Scientist: The target is a PilZ domain-containing protein from Gammaproteobacteria, possibly just one domain of it, and the binder is an antibody Fv.

Target: MKFCLALPKAERKLLTPSGTAFALTVDSNTFGYFQTGAPIQWQFTLRVTPQHYVELPDPPRVRQVKEQPDEHWLTIERVENFDGELLKQLITWSYQQAQTL

Starting Fv: VH: EVQLVESGGGLVQPGGSLRLSCAASGFTLSDRFIHWVRQAPGKGLEWVASIVASEDVTSYADSVKGRFTISADTSKNTAYLQMNSLRAEDTAVYYCARDPRDLRTRRDSRRNLDYWGQGTLVTVSS VL: DIQMTQSPSSLSASVGDRVTITCRASQSIGNYLAWYQQKPGKAPKLLIYSATSLESGVPSRFSGSRSGTDFTLTISSLQPEDFATYYCQQFSLTTLKYTFGQGTKVEIK

Modelled complex:
Amino acid sequence: MKFCLALPKAERKLLTPSGTAFALTVDSNTFGYFQTGAPIQWQFTLRVTPQHYVELPDPPRVRQVKEQPDEHWLTIERVENFDGELLKQLITWSYQQAQTL
Amino acid sequence: EVQLVESGGGLVQPGGSLRLSCAASGFTLSDRFIHWVRQAPGKGLEWVASIVASEDVTSYADSVKGRFTISADTSKNTAYLQMNSLRAEDTAVYYCARDPRDLRTRRDSRRNLDYWGQGTLVTVSS
Amino acid sequence: DIQMTQSPSSLSASVGDRVTITCRASQSIGNYLAWYQQKPGKAPKLLIYSATSLESGVPSRFSGSRSGTDFTLTISSLQPEDFATYYCQQFSLTTLKYTFGQGTKVEIK
Repeated sequence: MKFCLALPKAERKLLTPSGTAFALTVDSNTFGYFQTGAPIQWQFTLRVTPQHYVELPDPPRVRQVKEQPDEHWLTIERVENFDGELLKQLITWSYQQAQTL
Repeated sequence: EVQLVESGGGLVQPGGSLRLSCAASGFTLSDRFIHWVRQAPGKGLEWVASIVASEDVTSYADSVKGRFTISADTSKNTAYLQMNSLRAEDTAVYYCARDPRDLRTRRDSRRNLDYWGQGTLVTVSS
Repeated sequence: DIQMTQSPSSLSASVGDRVTITCRASQSIGNYLAWYQQKPGKAPKLLIYSATSLESGVPSRFSGSRSGTDFTLTISSLQPEDFATYYCQQFSLTTLKYTFGQGTKVEIK
């Protein structure tokens, strides 16, 4: 989360009163979603390139979001266990796409 | 039985073009990763390109990006490699190969090539 | 791009010998490594997938192992039909590319 909020103009929008889900936005466009349940294990959902959309899935750990198939969203089920450097690369791309909407 | 049959290889001059075909049988091509891998005479294997036709997603090795185009015709269960601006270093046997991932089931996370064709030779020479 | 350094480039061994072939990845690739056997004039054949898993129909004398970014193919008792060139192949979630090692030619003395 800290990396996302360090991006220029990045904002956090609370989606649930309990603080269990929020969106990350730039210029009112969403580039990521955080969600957790109990116990706290953060899922992170972001847009990726078409190539990542087909290559990164590793069920159940990384899965495609099918509700918006043309937008290429992936969910990382336990983001704290994900490769941090790869995650920064992916977040940067999603952020850049949201800037161009 | 799963089969991949390459065709379309031959002799071509530098700067020329050639289109390779990979006819698939025993599985539905559109829901699979299909790859092209080449092998220059006396040399090792080099991955060239991949396609997932149902998602319309392609990837290329840097050595061919901008010159080669992978595509598929799902009604013919066939993948293609369009090779343009050919160079002498493109001389190789070209294999098509299948990856075990099936996008319908999404059960397999392997990134390897389980079935290969027998290859088609492309020679780029003046 | 991820480089795969395969060694040795060739070796000679006798029937019954234990043979070891190594691939080193230039960066972490997890378990996305496969081993192939190729005989002259033939397409490659998958032996090992996911670094350590034996493909169906492959003799049990073939095995794969991993230590960090070092991957090993072992033939526990070399047979005459094992005379071939062996390739490792990686995939990287970072580059989304497939890379083969240079190959190891195994010759029977």

Where does the antibody sit?

Colleague: On the target's helical stretch from Q51 to L56 and the loop after it, reaching Q64 and K66. Numbering is sequential along each chain, rather than following an antibody scheme. All structures and binding effects here are computed, not measured.

Scientist: Does the first round, heavy-chain R101K with light-chain L96G, leave affinity intact?

Colleague: No, predicted affinity drops sharply. Heavy-chain R101, in CDR-H3, forms a salt bridge with target E55, while light-chain L96, in CDR-L3, rests against target Q51, H52 and E55. Lysine keeps the charge, but glycine removes a whole side chain. The variant has no reliable pose, and we keep the starting design.

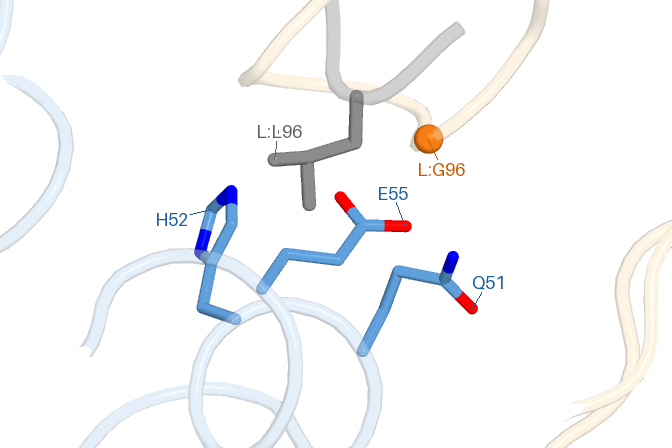
Light-chain L96G near target Q51, H52 and E55, with the old side chain gray, the new orange and target residues blue. Here and below, any dashes link polar atoms that lie close in one sampled model; some don't hold up in repeat predictions, and the text doesn't count them.

Scientist: Does light-chain L96P alone loosen the hold?

Colleague: Yes, the predicted hold weakens, again without a trustworthy pose. Like glycine, proline lacks leucine's reach toward the target helix, and both may disturb the loop's shape.

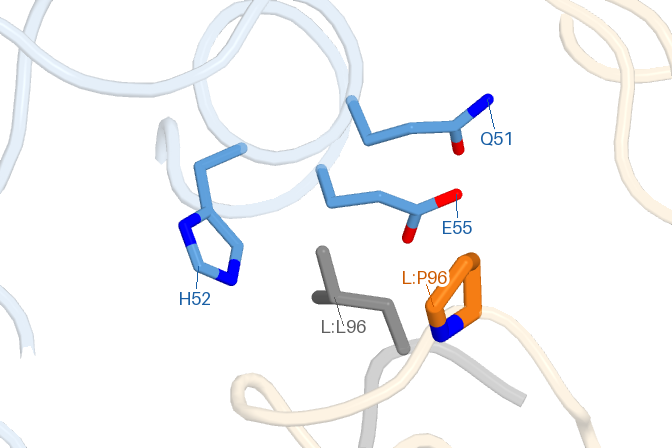
Light-chain L96P near target Q51, H52 and E55.

Scientist: What would you expect from heavy-chain R101K/R111W, both in CDR-H3?

Colleague: Roughly unchanged binding, so neither is kept. Both arginines give up salt bridges to target E55, and position 111 also loses its backbone hydrogen bonds. In exchange, lysine bonds to the target's P57 backbone and tryptophan lies against E55. Since lysine is tolerated here, the glycine looks the likelier problem in round one.

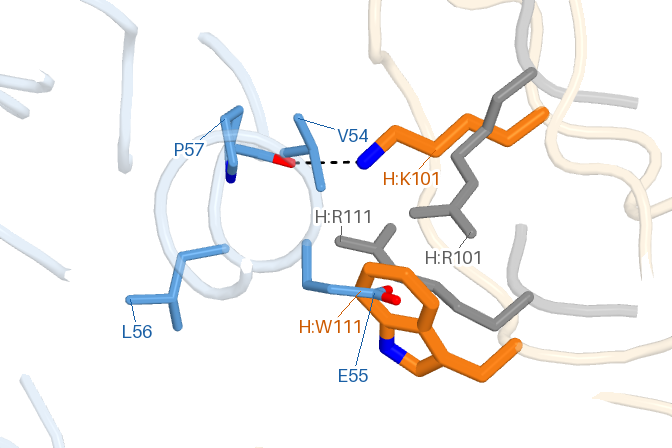
Heavy-chain R101K/R111W near target V54, E55, L56 and P57.

Scientist: Does affinity survive heavy-chain R106Y with light-chain G30Y?

Colleague: Predicted affinity actually increases, making this the running best. In CDR-H3, arginine 106 sits close to the target's similarly charged K66. Tyrosine removes that repulsion, keeps a hydrogen bond to target Q64, adds one to the V54 backbone and covers P57 and P59, whose rings suit an aromatic partner. In CDR-L1, the other tyrosine bonds to target R61, where glycine has no steady contact. Either mutation could be responsible.

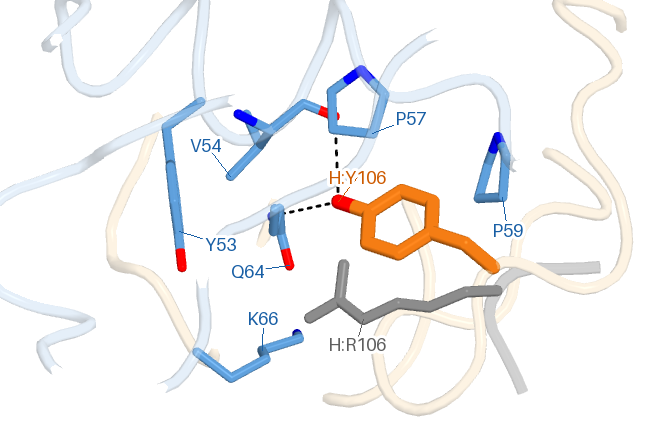
Heavy-chain R106Y near target V54, P57, P59, Q64 and K66.

Scientist: Does heavy-chain V52S/Y106R reduce the hold?

Colleague: Yes, the modelled hold is reduced. Position 52, in CDR-H2, only grazes target V54 either way. Arginine 106 still bonds to target Q64 but loses the prolines and the V54 backbone, and two CDR-L3 contacts with target E55 disappear. Returning a positive charge near K66 may hurt, though the serine could contribute.

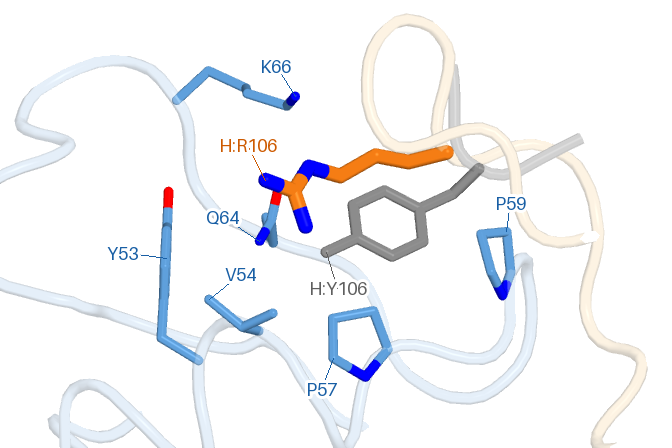
Heavy-chain Y106R near target V54, P57, P59, Q64 and K66.

Scientist: What should heavy-chain Y106N do by itself?

Colleague: Expect about the same binding, so tyrosine stays. Asparagine retains only the hydrogen bond to target Q64. That suggests an uncharged residue reaching Q64 can suffice without a ring.

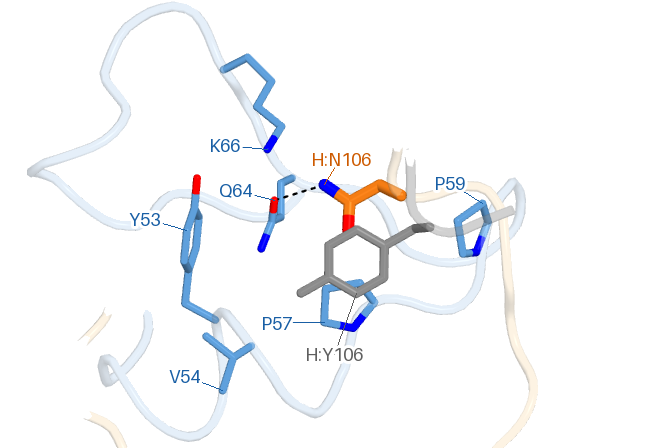
Heavy-chain Y106N near target P57, P59 and Q64.

Scientist: Is affinity preserved with light-chain F91L/L93Y, in CDR-L3?

Colleague: No, computed affinity falls steeply, and no dependable pose emerges. In the running best, light-chain F91 presses against target E55 and light-chain L93 against target L56. Losing one ring could leave a gap and adding the other could crowd the helix, but the two effects can't be separated.

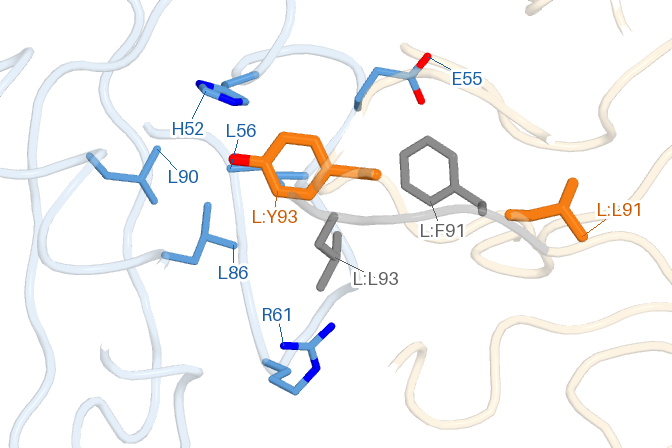
Light-chain F91L/L93Y, laid onto the earlier pose, near target E55, L56 and L86.

Scientist: Does heavy-chain F33Y, in CDR-H1, weaken the grip?

Colleague: Yes, the predicted grip is far weaker, with no convincing pose. Phenylalanine lies against target V54 and E55. Tyrosine adds only a hydroxyl, so I infer that this spot lacks either room or a polar partner for it.

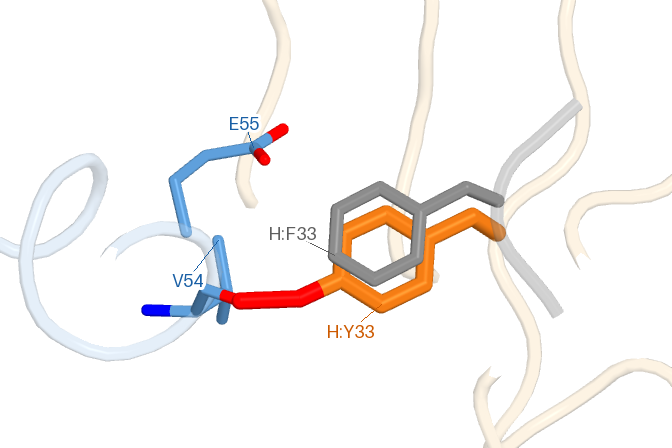
Heavy-chain F33Y near target V54 and E55.

Scientist: What do you expect from heavy-chain R104P, in CDR-H3?

Colleague: Stronger binding, probably, and it becomes the running best. Arginine makes no lasting contact and proline just brushes target Q64 and K66, so contacts explain little. Proline may steady the loop, and it removes a positive charge near the target's lysine.

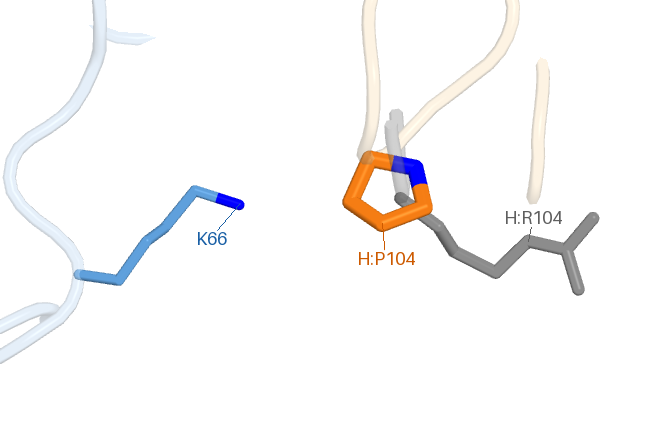
Heavy-chain R104P near target K66.

Scientist: Does heavy-chain V57I, in CDR-H2, leave affinity intact?

Colleague: Yes, predicted affinity is essentially unchanged, so valine stays. Both side chains touch target P50, Q51 and V54, and the extra carbon finds no new partner.

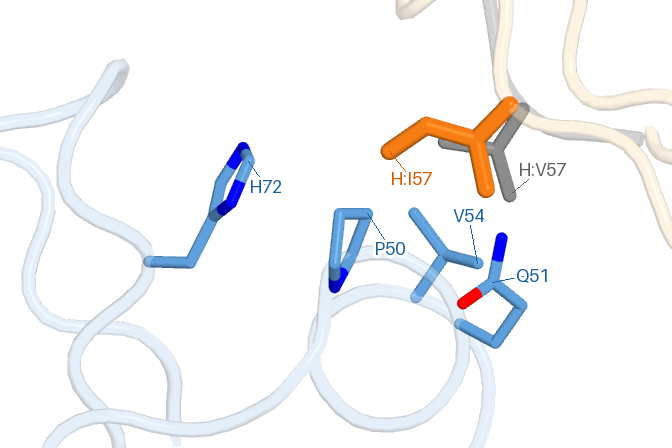
Heavy-chain V57I near target P50, Q51 and V54.

Scientist: Does heavy-chain V57I/Y106S reduce the hold?

Colleague: Yes, the predicted hold is greatly reduced. Isoleucine keeps the same contacts and is neutral alone, which points to serine. It loses tyrosine's bond to the target's V54 backbone and its cover of the prolines, only skimming P59. Unlike asparagine, it seems too short to reach Q64.

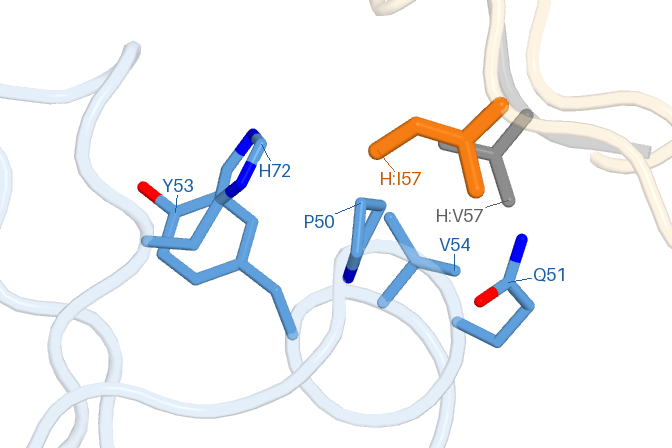
Heavy-chain V57I near target P50, Q51 and V54.

Scientist: What would heavy-chain P104W/T105F do in CDR-H3?

Colleague: Expect weaker binding, so neither is kept. Proline and threonine lightly touch target Q64, K66 and P59 between them, whereas neither large ring finds a steady partner. Contacts shift elsewhere too, with light-chain L96 leaving target E55. Losing proline's rigidity may be part of the cost.

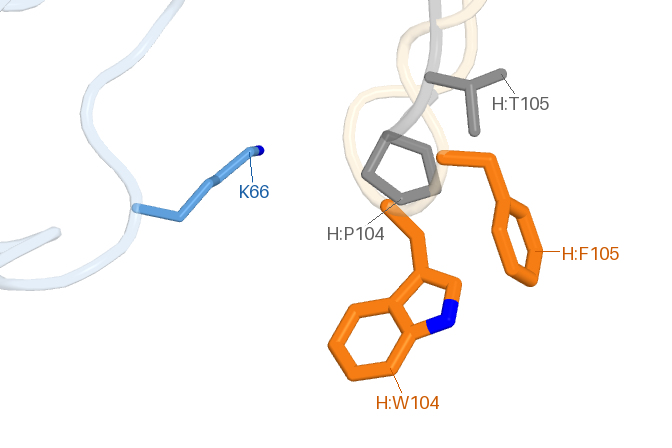
Heavy-chain P104W/T105F near target K66.

Scientist: Does affinity hold up with light-chain L93M?

Colleague: It rises in the prediction, giving a new running best. Methionine keeps leucine's contact with target L56 and also reaches L86. A longer, flexible, nonpolar chain plausibly suits that pair of leucines. Elsewhere, heavy-chain P104 gains a backbone hydrogen bond to target K66, and heavy-chain R111 bonds to the target's L56 backbone.

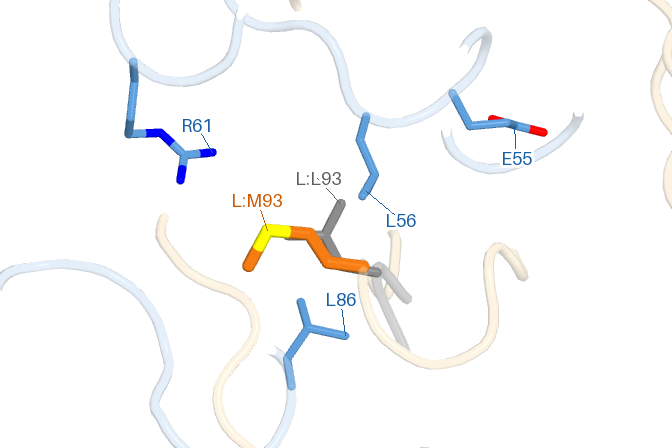
Light-chain L93M near target L56, R61 and L86.

Scientist: Does heavy-chain V57Y/T105S loosen the hold?

Colleague: No, the modelled hold becomes firmer, and both mutations join the running best. Tyrosine retains valine's contacts with target Q51 and V54, then extends to E55, packing against it and forming a hydrogen bond. Serine, like threonine, only skims the target. The contacts suggest tyrosine matters more, but it isn't tested alone.

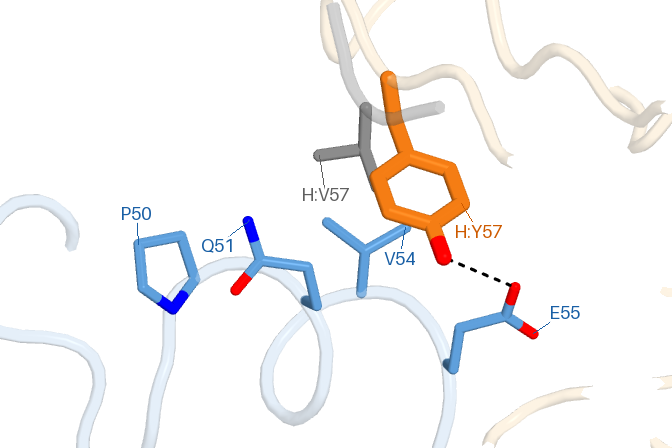
Heavy-chain V57Y near target Q51, V54 and E55.

Scientist: What would you expect from light-chain Y32W, in CDR-L1?

Colleague: Weaker binding, likely. Tyrosine lies against target D58 and hydrogen-bonds to both D58 and R61. Tryptophan keeps the packing but loses both bonds. Other binder residues pick up bonds to those partners, apparently without replacing the hydroxyl's contribution.

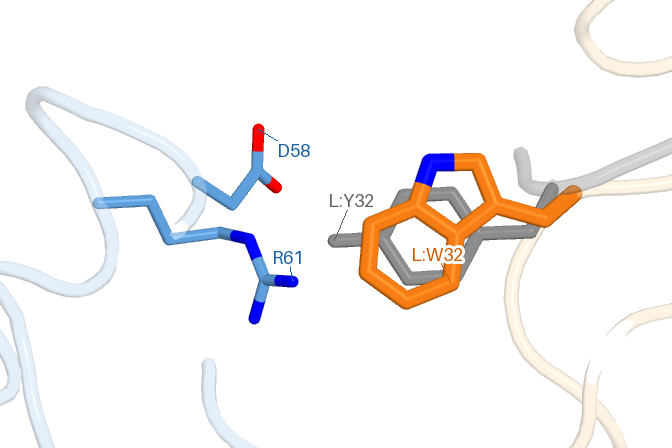
Light-chain Y32W near target D58 and R61.

Scientist: Does heavy-chain Y57R/Y106S leave affinity intact?

Colleague: No, predicted affinity drops a long way. Arginine might seem a natural partner for target E55, but it touches P50 and V54 instead, giving up tyrosine's contacts with Q51 and E55. Serine again abandons the target's V54 backbone, P57 and Q64. Because serine also appears in an earlier large drop, arginine's share is uncertain.

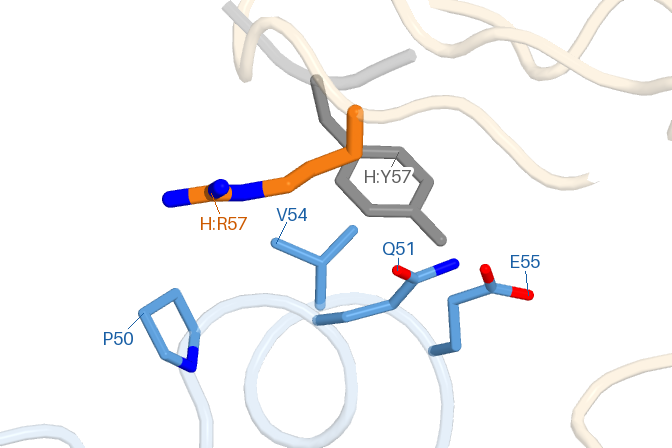
Heavy-chain Y57R near target P50, Q51, V54 and E55.

Scientist: Does heavy-chain R101M with light-chain F91Y reduce the hold?

Colleague: Yes, the computed hold is much weaker, and the pose is unresolved. Both original residues meet target E55, arginine through a salt bridge and a backbone bond, phenylalanine through packing. Methionine can't supply arginine's polar contacts, and tyrosine's hydroxyl may crowd the site. Either could explain the loss.

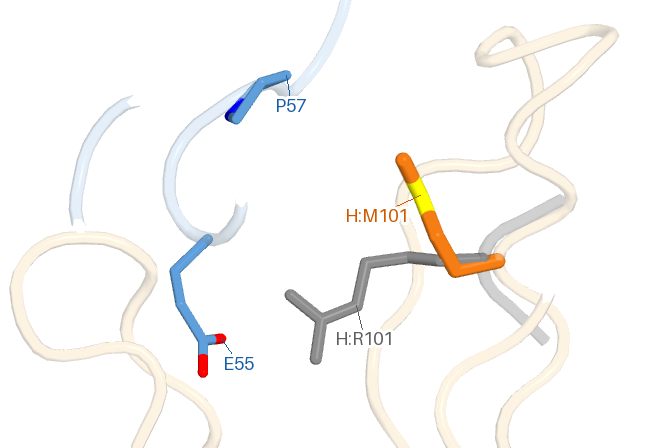
Heavy-chain R101M, laid onto the earlier pose, near target E55 and P57.

Scientist: What would heavy-chain Y106H do?

Colleague: Expect weaker binding, so tyrosine remains. Histidine still covers target P57 and P59 and hydrogen-bonds to Q64, but misses the V54 backbone. Asparagine misses it too and is tolerated in an earlier design, so contacts don't fully explain this result.

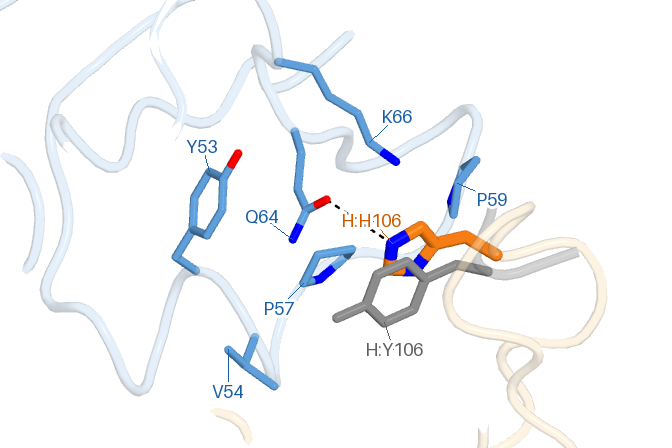
Heavy-chain Y106H near target V54, P57, P59 and Q64.

Scientist: Which design is best overall?

Colleague: The one carrying heavy-chain V57Y/R104P/T105S/R106Y and light-chain G30Y/L93M. It is predicted to bind far better than the start, with moderate confidence in the modelled interface.

Final Fv: VH: EVQLVESGGGLVQPGGSLRLSCAASGFTLSDRFIHWVRQAPGKGLEWVASIVASEDYTSYADSVKGRFTISADTSKNTAYLQMNSLRAEDTAVYYCARDPRDLPSYRDSRRNLDYWGQGTLVTVSS VL: DIQMTQSPSSLSASVGDRVTITCRASQSIYNYLAWYQQKPGKAPKLLIYSATSLESGVPSRFSGSRSGTDFTLTISSLQPEDFATYYCQQFSMTTLKYTFGQGTKVEIK

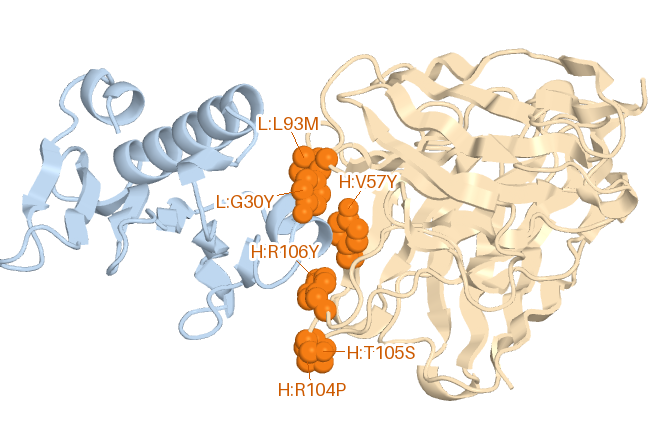
The final complex, with the target pale blue, the binder pale orange and side chains that differ from the start as orange spheres.

Scientist: So what does this target want from a binder?

Colleague: The predictions favor surrounding target E55 and its helix. Heavy-chain F33 and light-chain F91 and L96 supply nonpolar packing, heavy-chain Y57 and light-chain Y98 supply hydrogen bonds, and heavy-chain R101 supplies positive charge. Methionine at light-chain 93 extends the packing to target L56 and L86.

Along the target's loop, they favor tyrosines at light-chain 30 and 32, by R61 and D58, and at heavy-chain 106, over P57 and P59, where asparagine is also tolerated. Heavy-chain R111 bonds to the target backbone and D58, and proline suits heavy-chain 104.

They argue against a hydroxyl on heavy-chain F33, glycine or proline at light-chain 96, tryptophan at light-chain 32, and serine or histidine at heavy-chain 106. With less certainty, since those mutations come in pairs, they also discourage replacing light-chain F91, placing large rings at heavy-chain 104 and 105, and returning positive charge beside target K66.